# Editing an antibody against a SnoaL-like domain-containing protein

The target, a SnoaL-like domain-containing protein from Actinomycetes: MTAPARTDAPLGTAGPARPASWQVQAEVQDFYARQMRLLDEGRAEEWAETFTEDGVFAQNVKPEPWRGRAEIAARMRVGLDRLAARPVTRRHWLGMLIVDEGEEPGTWRCRFYALVFEVPDGGDPRPHLSAPGEDLLVRGEDGRLRIRHRLVEHDGAV

The starting antibody Fv, with its heavy chain (HC) and light chain (LC) each numbered sequentially: VH: QVQLVQSGAEVKKPGSSVKVSCKASGYTFSRYAINWVRQAPGQGLEWMGWILAPKDRKYYNPKFKGRVTITADKSTSTAYMELSSLRSEDTAVYYCARLGESDALDYWGQGTTVTVSS VL: DIVMTQSPDSLAVSLGERATINCRSSQSLEDDDGKNYLEWYQQKPGQPPKLLIYKASNRASGVPDRFSGSGSGTDFTLTISSLQAEDVAVYYCFHNYSAPYTFGGGTKVEIK

Predicted starting complex, target first:
Amino acid sequence: MTAPARTDAPLGTAGPARPASWQVQAEVQDFYARQMRLLDEGRAEEWAETFTEDGVFAQNVKPEPWRGRAEIAARMRVGLDRLAARPVTRRHWLGMLIVDEGEEPGTWRCRFYALVFEVPDGGDPRPHLSAPGEDLLVRGEDGRLRIRHRLVEHDGAV
Amino acid sequence: QVQLVQSGAEVKKPGSSVKVSCKASGYTFSRYAINWVRQAPGQGLEWMGWILAPKDRKYYNPKFKGRVTITADKSTSTAYMELSSLRSEDTAVYYCARLGESDALDYWGQGTTVTVSS
Amino acid sequence: DIVMTQSPDSLAVSLGERATINCRSSQSLEDDDGKNYLEWYQQKPGQPPKLLIYKASNRASGVPDRFSGSGSGTDFTLTISSLQAEDVAVYYCFHNYSAPYTFGGGTKVEIK
Repeated sequence: MTAPARTDAPLGTAGPARPASWQVQAEVQDFYARQMRLLDEGRAEEWAETFTEDGVFAQNVKPEPWRGRAEIAARMRVGLDRLAARPVTRRHWLGMLIVDEGEEPGTWRCRFYALVFEVPDGGDPRPHLSAPGEDLLVRGEDGRLRIRHRLVEHDGAV
Repeated sequence: QVQLVQSGAEVKKPGSSVKVSCKASGYTFSRYAINWVRQAPGQGLEWMGWILAPKDRKYYNPKFKGRVTITADKSTSTAYMELSSLRSEDTAVYYCARLGESDALDYWGQGTTVTVSS
Repeated sequence: DIVMTQSPDSLAVSLGERATINCRSSQSLEDDDGKNYLEWYQQKPGQPPKLLIYKASNRASGVPDRFSGSGSGTDFTLTISSLQAEDVAVYYCFHNYSAPYTFGGGTKVEIK
């Protein structure tokens, strides 16, 4: 029996799972924690640096994916600036990580649940977003993890 | 009964400063940003900036950076706009307006006329 | 800065007739949430502006249904389906897509 063929696609690809090493799993958890802090603090350009230059961020509730780090940064900046004028705080949580070795050396497939809470100033935390997601992570020549492809599928969207 | 009531008309000399107040009532002041917009005589509208009183978040139109200061006092539900180094072209009606839940300027003050003349 | 261009500068319309005002932006006002961050304001002499339309096509509370907004991207239209005497005013488009926010130059509507 042969192993299933490798693919470069981040979602919908079948194949035997190969869990990443302990060290990589811890590294990915730290990477997401730092990435979400950047987003919650309104640091759109630094947050976009966590994508490769040719990175793709796709969401099922958007008409088109965001392609390339420059577009990812610019699109996120507009949204974060609009949010800043409203009396709310958001907290992004990425958890329930499944980190498997990717098809090429130095790549990993990470599946996660994304939860976003929104806290009105003077109010109670409330759920804003629930979505599974999958990343294709790559290690660059500088030794840093970056996202080449992110897909997030919002629960409740048709 | 959302209301924004502004301070009265001002006549100023070039080089001086003006501080316009905008007192809000009928809603929770800290939940809505206050925007400032001006209108020179016979001309269109010009956006100056906004403030959101909780945590003192603010943004200034770069066109006015260095000359405009927008502040708020939560205890009196009052926003302020101060424009310094006044020139004749700063003669205008200055409006405050609330950024509402629709992400639009849904309530406006009555306007404050500032005349800059020698 | 996003430049907002209105046309015409002035418009004379008979009572009961249709008035159409156009606004063009120098870049798309459509965000990737599918919404257009374009508003219309009415200003009568000696009064502050009054919100008519938000998000391109939604009427603000208390605005008569003869006012409607349409368009997307860079091209937007305010329509007054049957002009009334109280509709004599200057109309401004405005974007709050990204700061700095800017108004169009205004369109003066008069009774013919």

None of these antibodies was made or tested, so every structure and outcome here is a prediction.

## Design 1

The edits were alanine in place of HC Leu99, asparagine in place of both HC Gly100 and LC Asp31, and glutamine in place of LC Tyr37. HC Leu99 had grazed target Ala85, and the HC Gly100 backbone had hydrogen-bonded to target Arg86. LC Asp31 had formed a salt bridge with target Arg82, against which LC Tyr37 rested.

For these edits, predicted binding was lower, so the starting antibody remained the parent, the base for further edits. The variant docked differently, and of the four positions only LC Asn31 held a steady contact, a hydrogen bond to target Arg82. Removing both a charge and an aromatic ring from beside that arginine may have contributed.

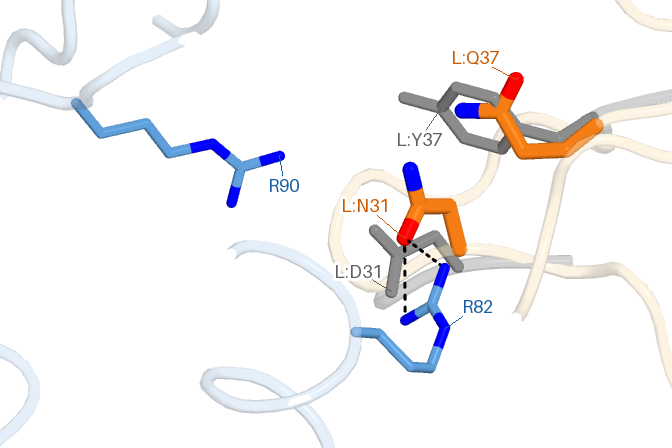
Asparagine in place of LC Asp31 and glutamine in place of LC Tyr37, with the parent overlaid on the new pose, old side chains gray, new ones orange, and target Arg82 and Arg90 blue. Only one of the repeated predictions is pictured each time, with dashes for its possible hydrogen bonds; the text counts only contacts that most of the models share.

## Design 2

This design put glutamate in place of LC Asp33, threonine in place of LC Asn96, valine in place of LC Pro100 and tryptophan in place of LC Tyr101. LC Asn96 had brushed target Arg82, and the others had no lasting contact.

Here was the deal with this variant: it was predicted to bind far worse than the parent. No reliable pose emerged, and the sparse original contacts did not explain the drop.

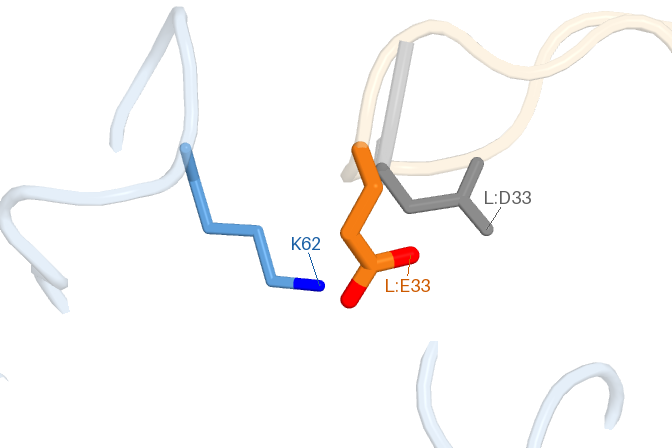
Glutamate in place of LC Asp33, overlaid on the parent's pose near target Lys62.

## Design 3

Arginine went in place of HC Leu52, and leucine in place of HC Arg57. HC Leu52 had lain against target Ala85, Arg86 and Pro87. HC Arg57 had hydrogen-bonded to the target backbone at Ala84 and Arg86 and paired with target Asp121.

Predicted affinity stood below that of the parent. HC Arg52 took over the salt bridge and the bond to target Arg86, while HC Leu57 merely leaned on target Ala84. Some packing appeared elsewhere, though LC Asp32 stopped packing against target Trp66. The relocated arginine apparently replaced only part of what the original did.

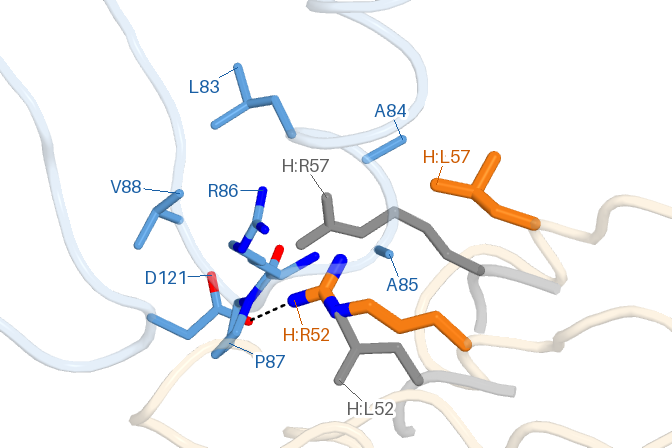
Arginine in place of HC Leu52 and leucine in place of HC Arg57, beside target Leu83 through Val88 and Asp121.

## Design 4

Phenylalanine went in place of both HC Trp50, which had covered target Ala84 and Ala85, and HC Lys55, which had formed a salt bridge with target Asp121.

Against the parent, the pair lost heavily on predicted binding. The antibody could not be placed with confidence. A smaller ring may have covered the alanines poorly, and phenylalanine cannot pair with a charge, but the two effects could not be separated.

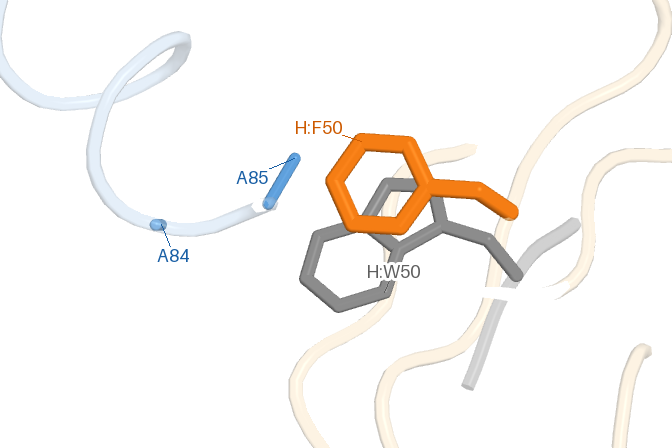
Phenylalanine in place of HC Trp50, with target Ala84 and Ala85.

## Design 5

This design had leucine in place of HC Arg57, serine in place of LC Asp33 and isoleucine in place of LC Ala99. Only the arginine had held steady contacts, with target Asp121 and the backbone of target Ala84 and Arg86.

For this trio, computed binding was much lower than the parent's, with no dependable pose. Leucine's side chain cannot donate hydrogen bonds, and unlike in design 3, no new arginine was there to compensate, which may explain the steeper fall.

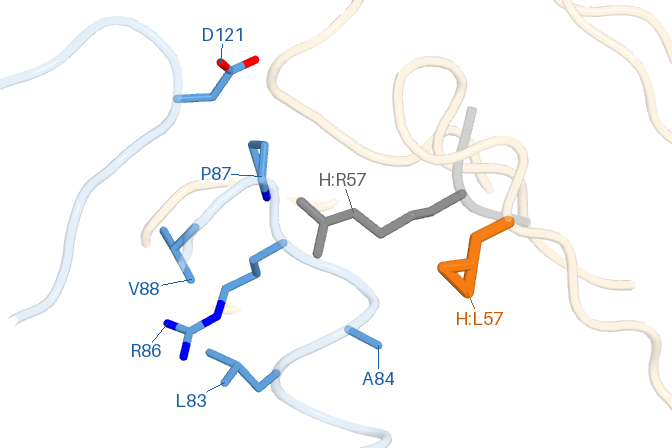
Leucine in place of HC Arg57, near target Ala84, Arg86 and Asp121.

## Design 6

The edits were valine in place of HC Leu52, asparagine in place of LC Asp32, leucine in place of LC Gly34 and threonine in place of LC Asn96. HC Leu52 had touched target Ala85 through Pro87, and LC Asp32 had made a salt bridge to target Lys62 and a hydrogen bond to target Trp66. LC Gly34 had no steady partner, and LC Asn96 had skimmed target Arg82.

This variant was predicted to bind better, and it became the parent. HC Val52 and LC Thr96 kept their predecessors' contacts. LC Asn32 still lay against both target residues, now bonding to target Lys62 through its own backbone, and LC Leu34 grazed target Val61 and Pro63.

Elsewhere, HC Arg57 gave up its salt bridge, but HC Ser30 gained a hydrogen bond to target Asp121, and HC Arg31 bonded to the backbone of target Asp121 and Gly122. That new hold on the loop may explain the gain, though no single edit could be credited.

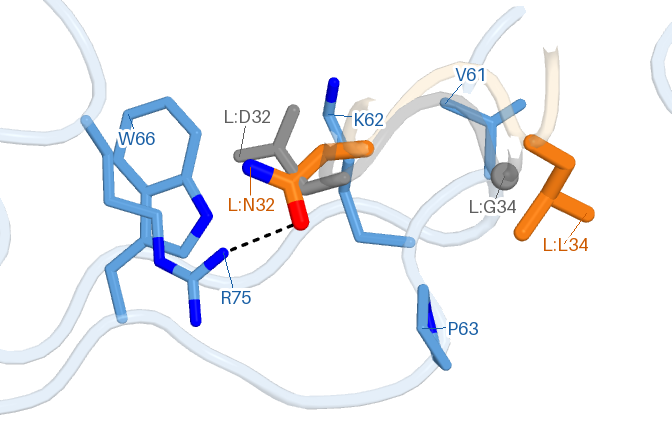
Asparagine in place of LC Asp32 and leucine in place of LC Gly34, with target Val61, Lys62, Pro63 and Trp66.

## Design 7

Lysine went in place of HC Pro54, which had rested on target Pro87 and Asp121. Aspartate went in place of LC Asn32, the neighbor of target Lys62 and Trp66.

Modelled affinity fell below the parent's. HC Lys54 formed a salt bridge with target Asp121, and LC Asp32 formed one with target Lys62, plus a hydrogen bond to target Gln59. However, the bonds from HC Ser30 to target Asp121 and from HC Arg31 to target Gly122 disappeared. The new charge pairs seemingly did not repay the disturbed fit.

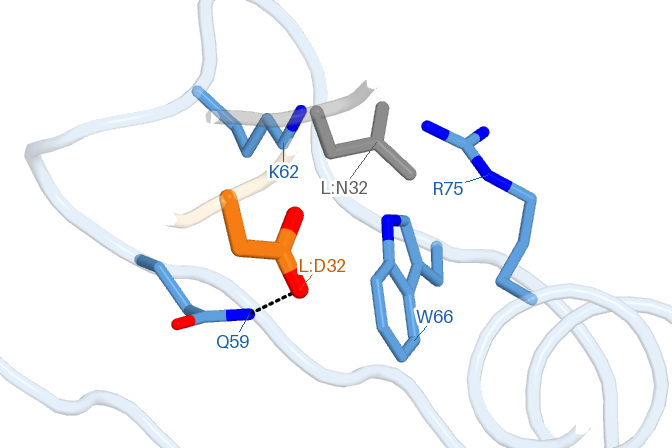
Aspartate in place of LC Asn32, with target Gln59, Lys62 and Trp66.

## Design 8

This design put lysine in place of HC Ser30 and glutamate in place of LC Tyr97. The serine had hydrogen-bonded to target Asp121. The tyrosine had pressed against target Val78 while its backbone bonded to target Arg82.

Against the parent, these edits were expected to lose on binding. LC Glu97 kept the backbone bond and added a salt bridge to target Arg82 but let go of target Val78. HC Lys30 only brushed the loop around target Asp121. A short hydrogen-bonding side chain and an aromatic surface probably suited these spots better than complementary charges did.

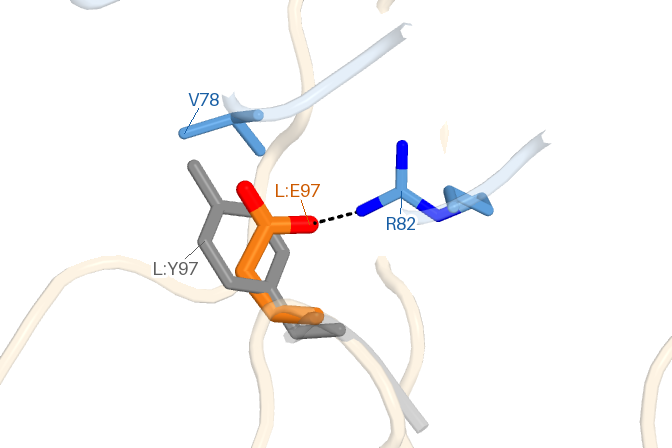
Glutamate in place of LC Tyr97, with target Val78 and Arg82.

## Design 9

The edits were tryptophan in place of both HC Arg57 and LC Tyr97, glutamine in place of HC Asp103 and aspartate in place of LC Asn32. On the target, the arginine had held the Ala84 and Arg86 backbone, and the tyrosine had met Val78 and Arg82. HC Asp103 had paired with target Arg86, and LC Asn32 had touched target Lys62 and Trp66.

For this set, predicted binding was far lower than the parent's, and the pose was uncertain. One plausible cause was that target Arg86 lost its backbone partner and its charge partner together.

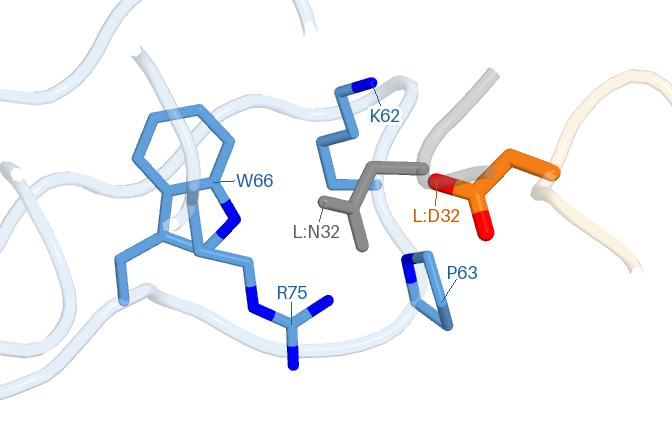
Aspartate in place of LC Asn32, near target Lys62, Pro63 and Trp66.

## Design 10

Isoleucine went in place of HC Arg57, the hydrogen-bond donor to target Ala84 and Arg86. Leucine went in place of LC Tyr37, which had flanked target Arg82.

The verdict on this variant: it was predicted to bind much worse than the parent. HC Ile57 hardly reached target Ala84. LC Leu37 still touched target Arg82, but LC Tyr97 lost its backbone bond there. New salt bridges, from HC Asp103 to target Arg82 and from LC Asp33 to target Lys62, apparently could not offset the missing hydrogen bonds.

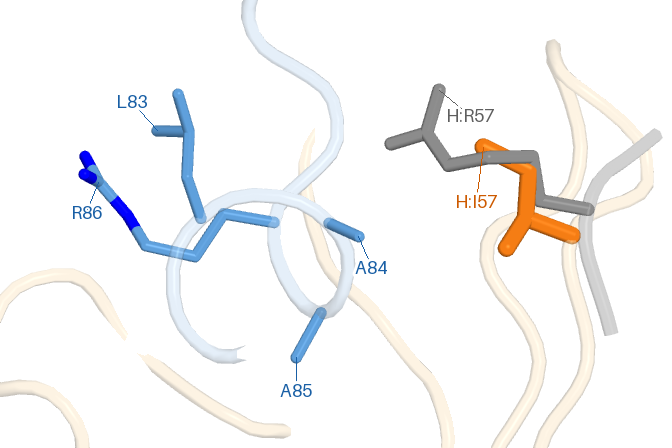
Isoleucine in place of HC Arg57, beside target Leu83 through Arg86.

## Design 11

This design had asparagine in place of HC Arg31, isoleucine in place of HC Ala53, glutamine in place of HC Arg57 and aspartate in place of LC Asn32. Both arginines had bonded to target backbone, the first at Asp121 and Gly122, the second at Ala84 and Arg86. HC Ala53 had no stable contact, and LC Asn32 had sat against target Lys62 and Trp66.

Computed affinity came in below the parent's. HC Asn31 and HC Gln57 made only glancing contacts, and HC Ile53 found no partner. LC Asp32 regained its original salt bridge and hydrogen bond. The two amides were probably too short to reach the backbone as the arginines had.

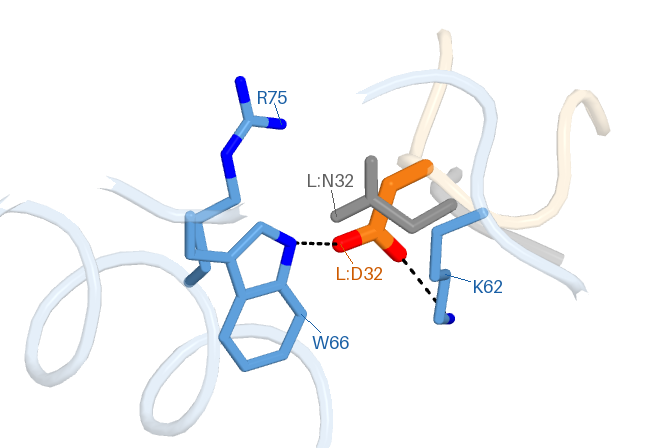
Aspartate in place of LC Asn32, with target Lys62, Trp66 and Arg75.

## Design 12

Serine went in place of HC Arg31, which had bonded to target Asp121 and Gly122. Glycine went in place of HC Pro54, which had nestled against target Pro87 and Asp121.

Against the parent, the pair lost on predicted binding. HC Ser31 touched target Pro87 and kept only the bond to target Asp121, a residue HC Gly54 scarcely reached. The unedited HC Ser30 and HC Arg57 also lost their hydrogen bonds, perhaps because a flexible glycine positioned its surroundings less well than a rigid proline.

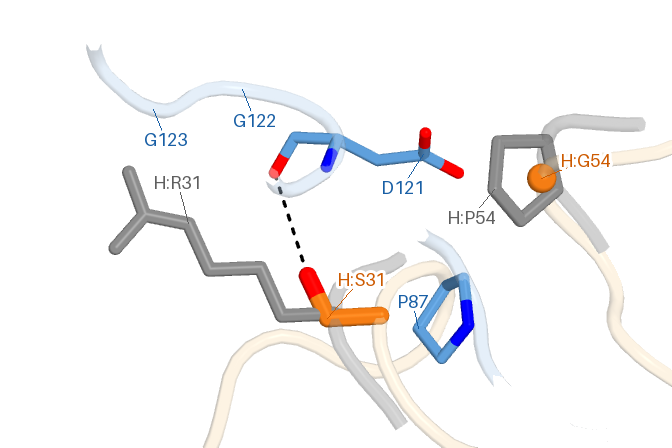
Serine in place of HC Arg31 and glycine in place of HC Pro54, with target Pro87 and Asp121 through Gly123.

## Design 13

The edits were valine in place of HC Trp50, which had spanned target Ala84 and Ala85, and tyrosine in place of LC Asn32, which had contacted target Lys62 and Trp66.

For these edits, expected binding was far lower than the parent's, and no convincing pose was found. As in design 4, shrinking the tryptophan may have uncovered the alanines, although the bulky tyrosine could also have interfered.

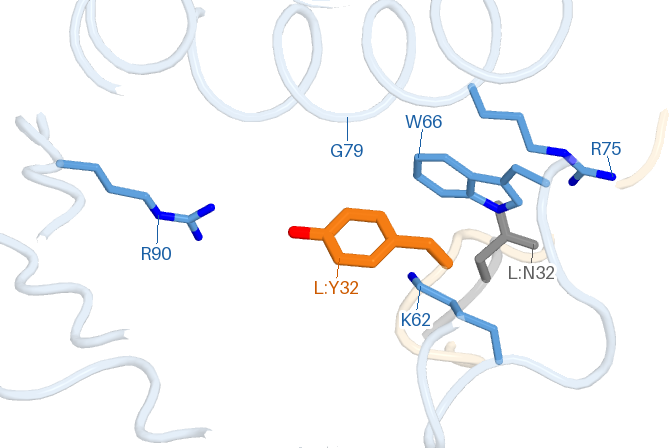
Tyrosine in place of LC Asn32, overlaid on the parent's pose near target Lys62, Trp66 and Arg75.

## Design 14

Serine went in place of LC Asp33, and tryptophan in place of LC Tyr101. In the parent, these had only grazed target Lys62 and Ala85, respectively.

Here was the deal: this variant was predicted to bind better, and both edits were carried forward. LC Trp101 and HC Leu99 now packed against target Ala85. LC Ser33 lightly touched target Val61 and His154, and LC Asp31 lost its packing against target Arg82. Burying the alanine's methyl group more fully was a plausible source of the gain. Each edit had appeared in a much poorer combination (designs 2 and 5), so a group's result need not apply to every member.

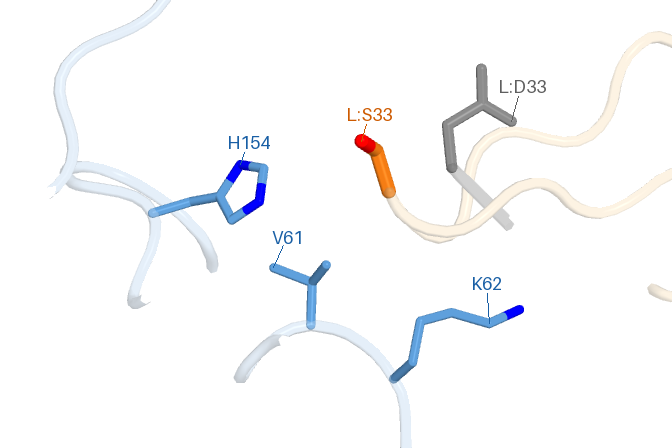
Serine in place of LC Asp33, with target Val61, Lys62 and His154.

## Design 15

This design put glutamine in place of HC Lys58, which had no steady target contact, and tyrosine in place of HC Leu99, which had touched target Ala85.

Predicted affinity stood above the parent's, making this the new parent. HC Tyr99 reached both target Ala85 and Arg86, while HC Gln58 stayed out of contact. The broader ring may have helped, as might removing a positive charge from an antibody facing an arginine-rich site.

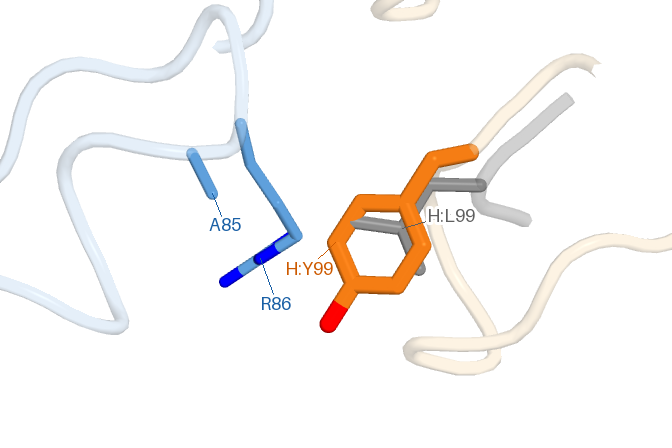
Tyrosine in place of HC Leu99, with target Ala85 and Arg86.

## Design 16

Leucine returned in place of HC Tyr99, along with lysine in place of LC Ser33 and isoleucine in place of LC Ala99. The tyrosine had covered target Ala85 and Arg86, and the serine by now shared a backbone-to-backbone hydrogen bond with target Val61. The alanine had no steady partner.

Against the parent, these edits won on predicted binding and were kept. LC Lys33 retained the backbone bond, added one to the backbone of target Asn60, and lay along target Val61, Lys62 and Pro63. LC Ile99 packed against target Asp81, while HC Leu99 touched only target Ala85. The added light-chain contacts probably outweighed the losses, which included a salt bridge between HC Glu101 and target Arg126.

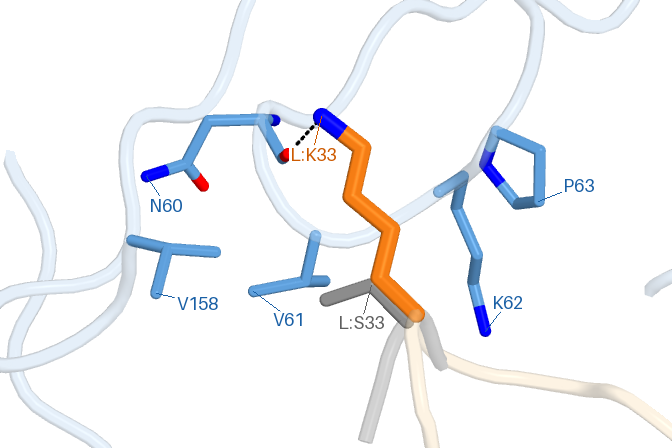
Lysine in place of LC Ser33, with target Asn60 through Pro63.

## What this target wants from a binder

Design 16 was the best overall, with a confidently modelled interface and far better predicted binding than the start. It carried HC Val52 and Gln58, and LC Asn32, Lys33, Leu34, Thr96, Ile99 and Trp101.

Its sequence: VH: QVQLVQSGAEVKKPGSSVKVSCKASGYTFSRYAINWVRQAPGQGLEWMGWIVAPKDRQYYNPKFKGRVTITADKSTSTAYMELSSLRSEDTAVYYCARLGESDALDYWGQGTTVTVSS VL: DIVMTQSPDSLAVSLGERATINCRSSQSLEDNKLKNYLEWYQQKPGQPPKLLIYKASNRASGVPDRFSGSGSGTDFTLTISSLQAEDVAVYYCFHTYSIPWTFGGGTKVEIK

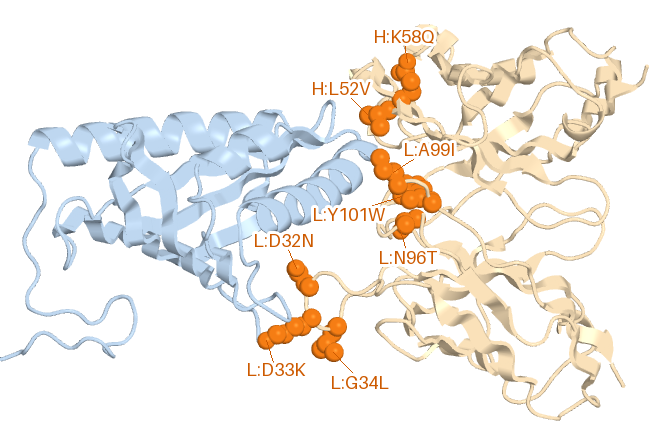
The whole final complex, with the target pale blue, the antibody pale orange and side chains that differ from the start as orange spheres.

The predictions favored nonpolar cover where the target's helix ends and runs into a loop. HC Trp50, HC Leu99 and LC Trp101 surrounded target Ala85, while HC Val52 and HC Pro54 met target Pro87. Along the helix, LC Tyr97 covered target Val78, and LC Ile99 lay against target Asp81.

They also favored long hydrogen-bond donors reaching exposed target backbone: HC Arg57 at target Ala84 and Arg86, HC Arg31 at target Asp121 and Gly122, and LC Lys33 at target Asn60. Small polar residues suited HC Ser30 and LC Asn32. Acidic side chains met the target's basic ones, with HC Asp103 at target Arg86 and LC Asp31 at target Lys62 and Arg82, the latter flanked by LC Tyr37.

Since edits always came in groups, lessons about single positions remain inferences. Still, every design that replaced HC Trp50, Arg57, Arg31 or Pro54, or LC Tyr37 or Tyr97, was predicted to bind worse. The predictions argued against those replacements, and against giving up backbone hydrogen bonds or close packing for an extra salt bridge.